Side-chain choices for a minibinder against a Nitrososphaeria DUF1428 protein

The target is a DUF1428 domain-containing protein from Nitrososphaeria, and the sequence used here may cover just one domain of it. The site is mostly helical, with a few strand residues and a neighboring loop that offers exposed backbone for hydrogen bonding.

Target sequence: MSNAGTSGSSSFKDKIPRNHIEIFLYRAPTKNHDAMMEVNRKSRDFFMKHGASSFEVFSLENRENIMEFVNLSKTISASEEEEVWLEIQSYRDAEHVKEFSKSMEGDTSIESLYKEFTQLITPGSVVSFGGFNKLVQVSFDS

Starting minibinder, 92 residues: GYYKYFVALFQFRNFILDVAEEYKLSDETEQEMYAALYEYSRSLQIVVAAGAKKPGDPDALTEAEAEAKLEELMKETEAKIKKILDEALAAR

Predicted complex (target, then binder):
């Protein structure tokens, strides 16, 4: 499990579900892959219990340089013995994230889950990119 | 336990969002507050991991030592965020 999103943007009016995402990136030793899968399934259940619209976890596929772009694996200092994990949580909007936060504050089971998570990741490696609002449904006059 | 300090992450984030909206804080001010929160989050991860290490490990902390460090970090982070807010409001 990662930190809950620590930044957000003002929500736009939302007529479509899942218009807001929170994104986390982190490193974990490759040897911890199976245990990480189990902890992240527990994290999914916890986030969904408290109202997140979805909780999805991905691994970085390509760690090679791509043209002149900044290399993500190098940017977060991933070693050859580590994997890079991406977590994406979705919500109705940014206000929904606040509702989630208040709901989870009363659930002490998060402590053991966080302890399991931090034992499996490279400690301190979690990067939060913050919250993102969907823009496709917002028309911008040209 | 560490519950209090983990919950503080969400409380700080919600506080930043609330005051940034209420006072229409600049992107720069908001980013300064998030930088303090990110450092707290990074330190939280490291200290919790240290508290889980075996006795005798040079990096190990007892649970009591870890909780004391987290209490200090939480209070320092709260003070830093408040100072950033106070300075931004005073500049108006």
């Amino acid at each position: 499990m990662s930190n809950a999103g620590t930044s957000g943007s003002s929500s736009f009016k939302d007529k479509i579900p899942r218009n807001h995402i929170e994104i986390f990136l982190y490193r974990a030793p490759t040897k911890n892959h199976d245990a990480m899968m189990e902890v992240n399934r527990k994290s999914r259940d916890f986030f969904m219990k408290h109202g997140a619209s979805s909780f999805e976890v991905f691994s970085l596929e390509n760690r090679e340089n791509i043209m002149e772009f900044v290399n993500l694996s190098k940017t977060i200092s991933a070693s050859e013995e580590e994997e890079v994990w991406l977590e994406i949580q979705s919500y109705r909007d940014a206000e929904h994230v606040k509702e989630f936060s208040k709901s989870m504050e009363g659930d002490t089971s998060i402590e053991s889950l966080y302890k399991e998570f931090t034992q499996l990741i490279t400690p301190g490696s979690v990067v939060s990119f913050g919250g993102f609002n969907k823009l496709v449904q917002v028309s911008f006059d040209s | 336990g560490y519950y209090k300090y983990f919950v503080a992450l969400f409380q700080f984030r919600n506080f930043i969002l609330d005051v940034a909206e209420e006072y229409k804080l600049s992107d720069e001010t908001e980013q300064e507050m998030y930088a303090a929160l990110y450092e707290y989050s990074r330190s939280l991860q490291i200290v919790v991991a240290a508290g889980a290490k075996k006795p005798g490990d040079p990096d190990a902390l007892t649970e009591a030592e870890a909780e004391a460090k987290l209490e200090e970090l939480m209070k320092e982070t709260e003070a830093k965020i408040k100072k950033i807010l106070d300075e931004a409001l005073a500049a108006r």

Two binder helices form the starting interface. The first runs along the target from K98 to K115, while the second covers target Y114 and the loop from P123 to V126. All structures and binding effects described here come from calculation, and none from experiment. Each variant is built on, and compared with, the best design so far, which I call the parent.

L17A together with E30D is predicted to bind worse. In the parent, binder L17 on the first helix rests against target K98, while binder E30 on the second has no consistent contact. The variant cannot be placed reliably on the target. Losing the leucine's contact with the lysine is a plausible cause, but the two mutations are not separated. Neither is kept.

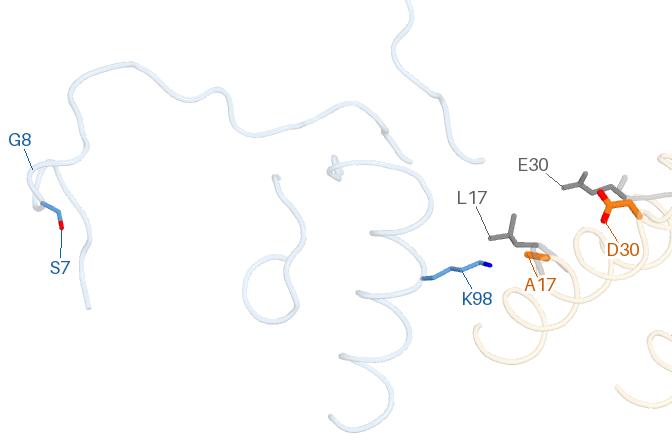
L17A and E30D with target S7, G8 and K98, showing old side chains in gray, new ones in orange and target residues in blue. In every panel, a dashed line is a polar contact in that particular model; some don't hold up in repeat predictions, and the text doesn't count them.

Y3R gives a predicted gain and becomes part of the parent. The tyrosine, near the start of the first helix, hydrogen bonds to the backbone of target E105 and touches D107, T108, I110 and E111. Arginine keeps the E105 bond and the contacts with T108 and I110, but gives up the others, along with a hydrogen bond from its own backbone to E111. Binder E63 also ends up near target E111, a pairing of like charges. These contacts do not explain the gain. A positive side chain may suit such an acidic stretch, although no salt bridge appears.

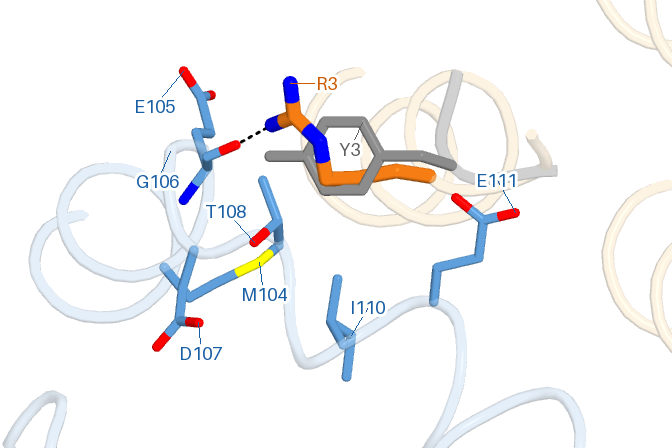
Y3R beside the target stretch from M104 to E111.

Combining R13F with A49P is strongly disfavored by the calculation. Binder R13 on the first helix forms a salt bridge with target E22, and binder A49 on the second sits against target T118 and P123. There is no dependable model of the mutant complex, but chemistry makes both mutations suspect: phenylalanine cannot pair with a carboxylate, and proline tends to disrupt a helix. The parent stays as it is.

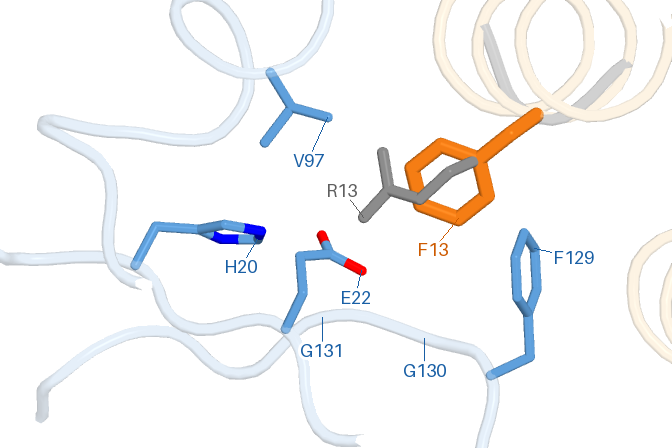
R13F, with the variant overlaid on the parent's pose, near target H20, E22, V97 and F129 to G131.

L44V brings a large predicted loss and is dropped. Binder L44, on the second helix, lies against target Y114, and with valine there the binding mode becomes uncertain. Valine is shorter and branches close to the backbone, so it may both fall short of the ring and support the helix less well.

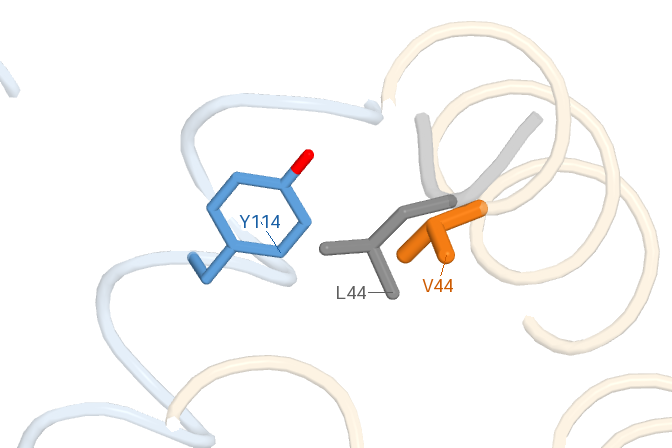
L44V next to target Y114.

D18Y is predicted to bind far worse, so the aspartate stays. In the parent, this first-helix residue makes a salt bridge with target K98. The variant yields no trustworthy arrangement of the two chains. The simplest reading is that a bulky, neutral ring cannot replace the charge pairing.

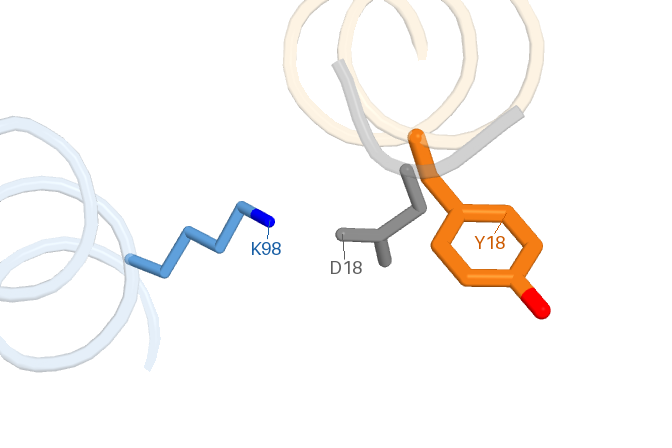
D18Y next to target K98.

With L44Y, the predicted loss is again large. The leucine's contact with target Y114 gives way to a complex too uncertain to interpret. Two aromatic rings can pack well, but only with enough room and a suitable angle. Since the smaller valine and the larger tyrosine both fare badly, this spot probably depends on leucine's particular size and shape, and leucine is retained.

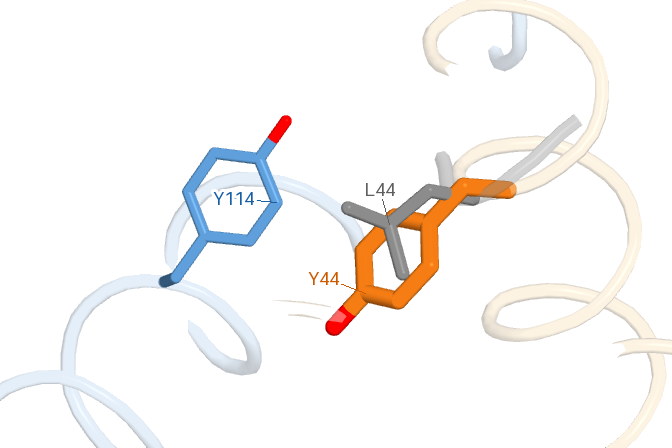
L44Y next to target Y114.

R13F on its own is strongly disfavored by the calculation and is discarded. It removes the charge that pairs with target E22, and the binder no longer settles into a clear position. This mutation is therefore enough to cause a large loss like the one seen with A49P alongside it. What the proline does alone remains unknown.

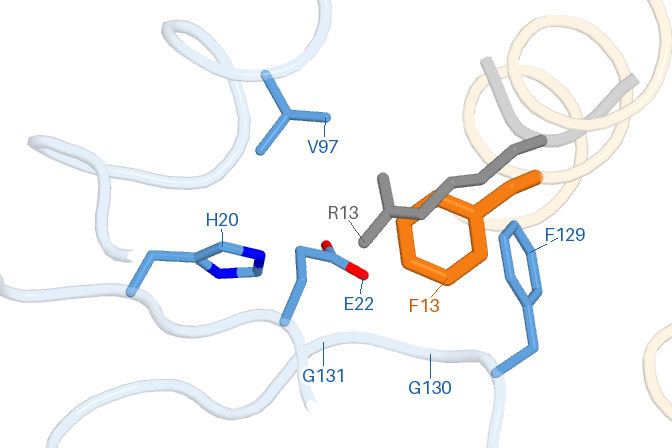
R13F among target H20, E22, V97 and F129 to G131.

F6W is predicted to bind much worse. Binder F6 extends from the first helix into a hydrophobic patch made of target M104, I110 and Y114. Tryptophan is also aromatic, but its double ring may be too large for that space. With no reliable structure for the variant, crowding is only an inference. The parent still carries Y3R alone.

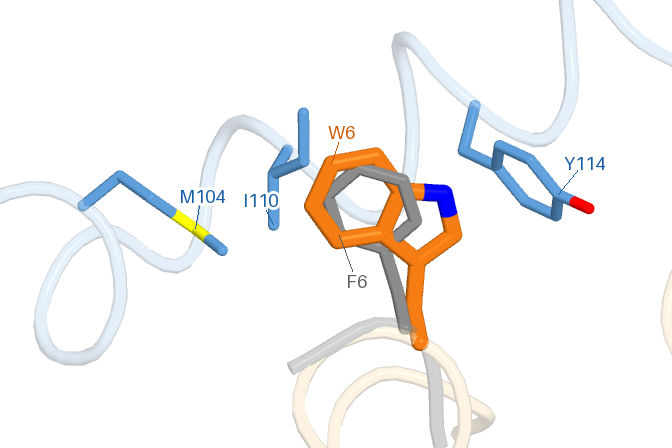
F6W with target M104, I110 and Y114.

F10Y produces a large predicted gain and is carried forward. One helical turn beyond binder F6, the phenylalanine contacts target F100, S101 and M104. Tyrosine keeps all of these and also reaches V97. Elsewhere, the backbone of binder R3 regains its hydrogen bond to target E111, binder R13 meets target V97, and binder A52 touches target K115 as binder Y2 lets go of it. The new hydroxyl has no evident hydrogen bond to the target, so the benefit may come from a longer aromatic side chain filling the space and seating the helix better.

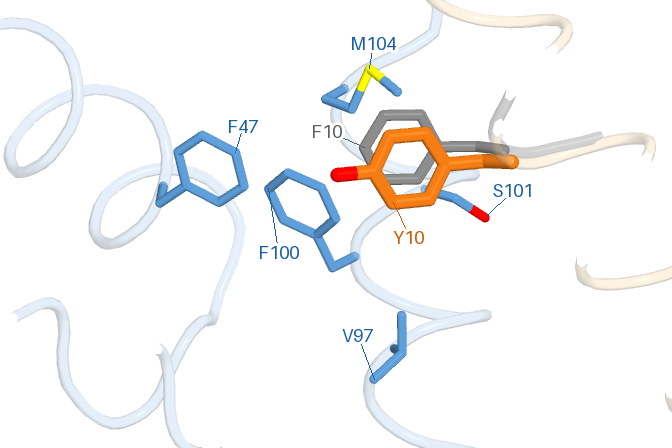
F10Y with target F47, V97, F100, S101 and M104.

The pair Y38Q and A52S, both on the second helix, is favored by the calculation, and both join the parent. Binder Y38 only grazes target V126 and V127, whereas glutamine hydrogen bonds to the backbone of target S128. At position 52, serine keeps alanine's contact with target Q119 and adds a hydrogen bond to it through the binder backbone. Target K115 switches from this position back to binder Y2, and binder Y10 loses its contact with target V97. The new hydrogen bonds could explain the gain, but neither mutation can be credited alone.

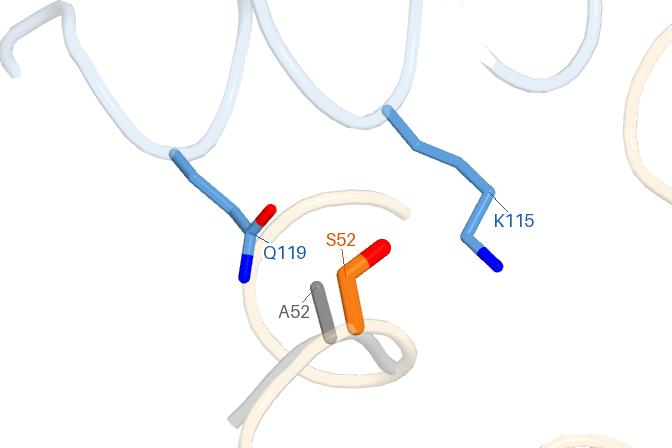
A52S with target K115 and Q119.

A49G is predicted to bind worse and is not kept. The alanine's methyl group fits against target T118 and P123, while glycine loses P123 and hardly reaches T118. Glycine also makes a helix more flexible, so lost packing and a less stable second helix may both contribute.

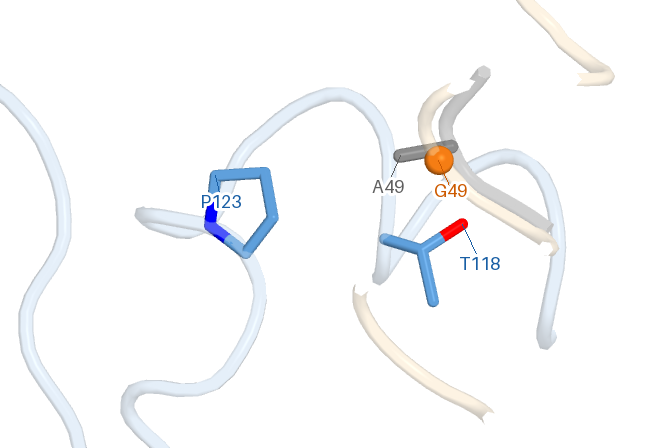
A49G with target T118 and P123.

Q38S leaves predicted binding about the same, and the parent keeps glutamine. The shorter serine loses the hydrogen bond to the backbone of target S128 and finds no lasting contact in its place. That bond therefore seems to matter little. The earlier paired gain may owe more to A52S or to removing the tyrosine, and this variant cannot tell those apart.

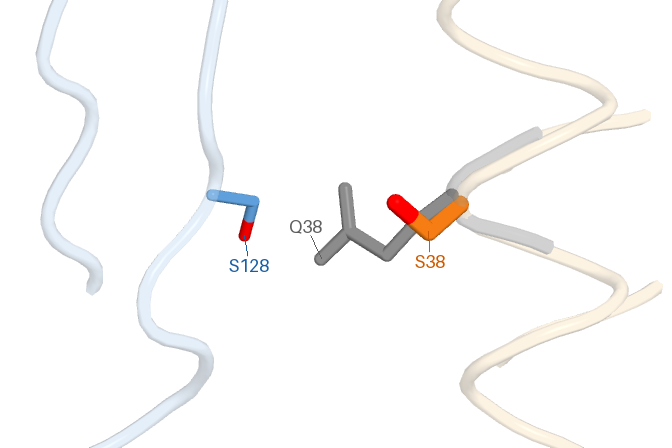
Q38S beside target S128.

Q45D is roughly neutral in the calculation and is not adopted. From the second helix, binder Q45 lies against target P123, G124 and V126 and hydrogen bonds to the backbone of G124, S125 and V126. Aspartate trades this whole network for a hydrogen bond to target Y114, while binder Y10 regains target V97. The new contacts may compensate, or the network may be worth less than its appearance suggests.

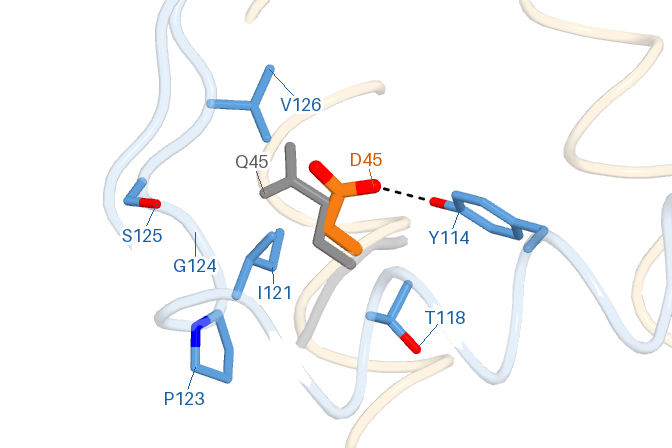
Q45D with target Y114, T118, I121 and the loop from P123 to V126.

Y2N combined with Y10W makes no clear difference to predicted binding, so neither is carried forward. Binder Y2 touches target E111 and K115 and bonds to E111 through its own backbone. Asparagine stays against E111 and bonds to that residue's backbone instead, losing K115. Tryptophan at position 10 keeps the tyrosine's contacts and adds target F47 and V97. In addition, binder R3 touches target E111, binder Y34 contacts target S128 and bonds to its backbone, and binder E63 is no longer close to E111. There seems to be room for a larger ring at position 10, though a gain from one mutation could be hiding a loss from the other.

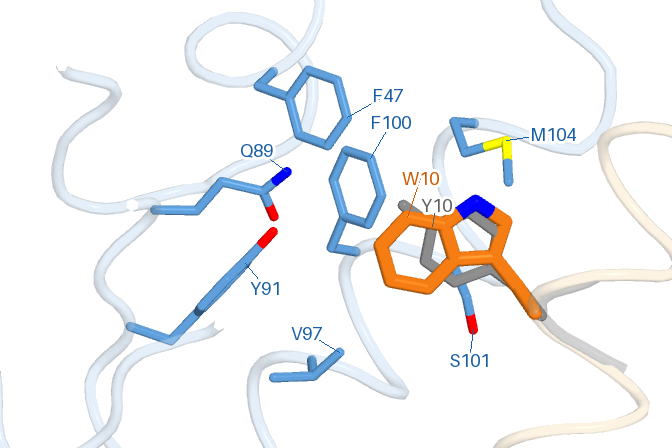
Y10W with target F47, Q89, Y91, V97, F100, S101 and M104.

Y34L is predicted to bind about as well as the parent, which stays unchanged. Neither the parent's tyrosine nor the leucine holds a steady contact with the target from this second-helix position, which fits the lack of effect.

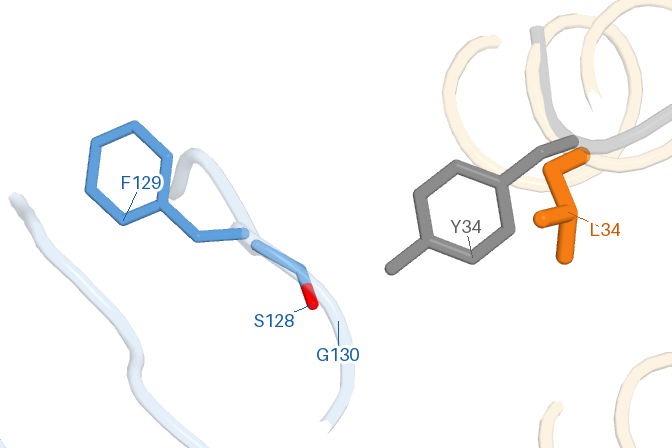
Y34L near target S128, F129 and G130.

For Q11V, the calculation shows essentially no change, and glutamine stays. Binder Q11 on the first helix only brushes target E105, and valine makes no regular contact, so there is probably little to lose here.

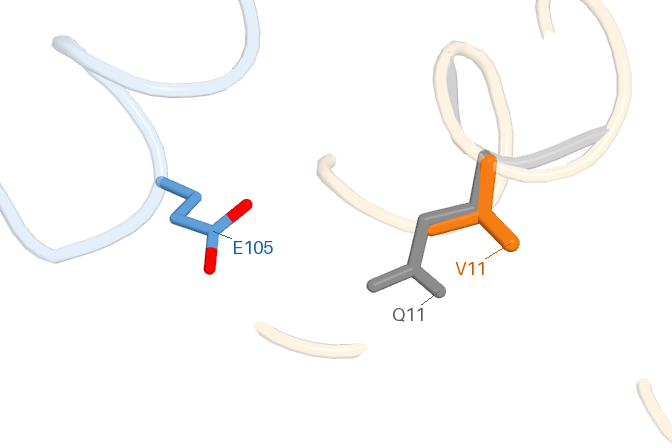
Q11V near target E105.

The best design overall carries Y3R, F10Y, Y38Q and A52S. It is predicted to bind far better than the starting design, and its interface is modelled with confidence.

Final sequence: GYRKYFVALYQFRNFILDVAEEYKLSDETEQEMYAALQEYSRSLQIVVAAGSKKPGDPDALTEAEAEAKLEELMKETEAKIKKILDEALAAR

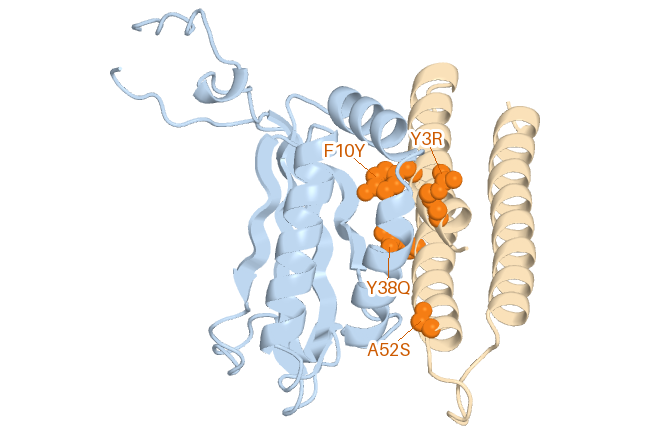
The final complex, with the target in pale blue, the binder in pale orange and the side chains that differ from the start as orange spheres.

For this target, the predictions favor a closely fitted hydrophobic center with complementary charges around it. The center uses binder F6 against target M104, I110 and Y114, binder L44 against target Y114, and binder Y10 against target F100, S101 and M104. Tyrosine at position 10 gives the largest predicted gain, and tryptophan is tolerated there, at least alongside Y2N. Around that center, the calculation prefers arginine at binder position 13 for target E22, aspartate at 18 for target K98, and arginine at 3 beside the target's acidic stretch from E105 to E111.

Along the second helix, the predictions favor alanine at 49 against target T118 and P123, and serine at 52 combined with glutamine or serine at 38. Binder positions 11, 34 and 45 accept the substitutions tried. The changes to avoid, as computed, are replacing either salt bridge residue with an aromatic, enlarging F6 to tryptophan, exchanging L44 for valine or tyrosine, trimming A49 to glycine, and combining L17A with E30D.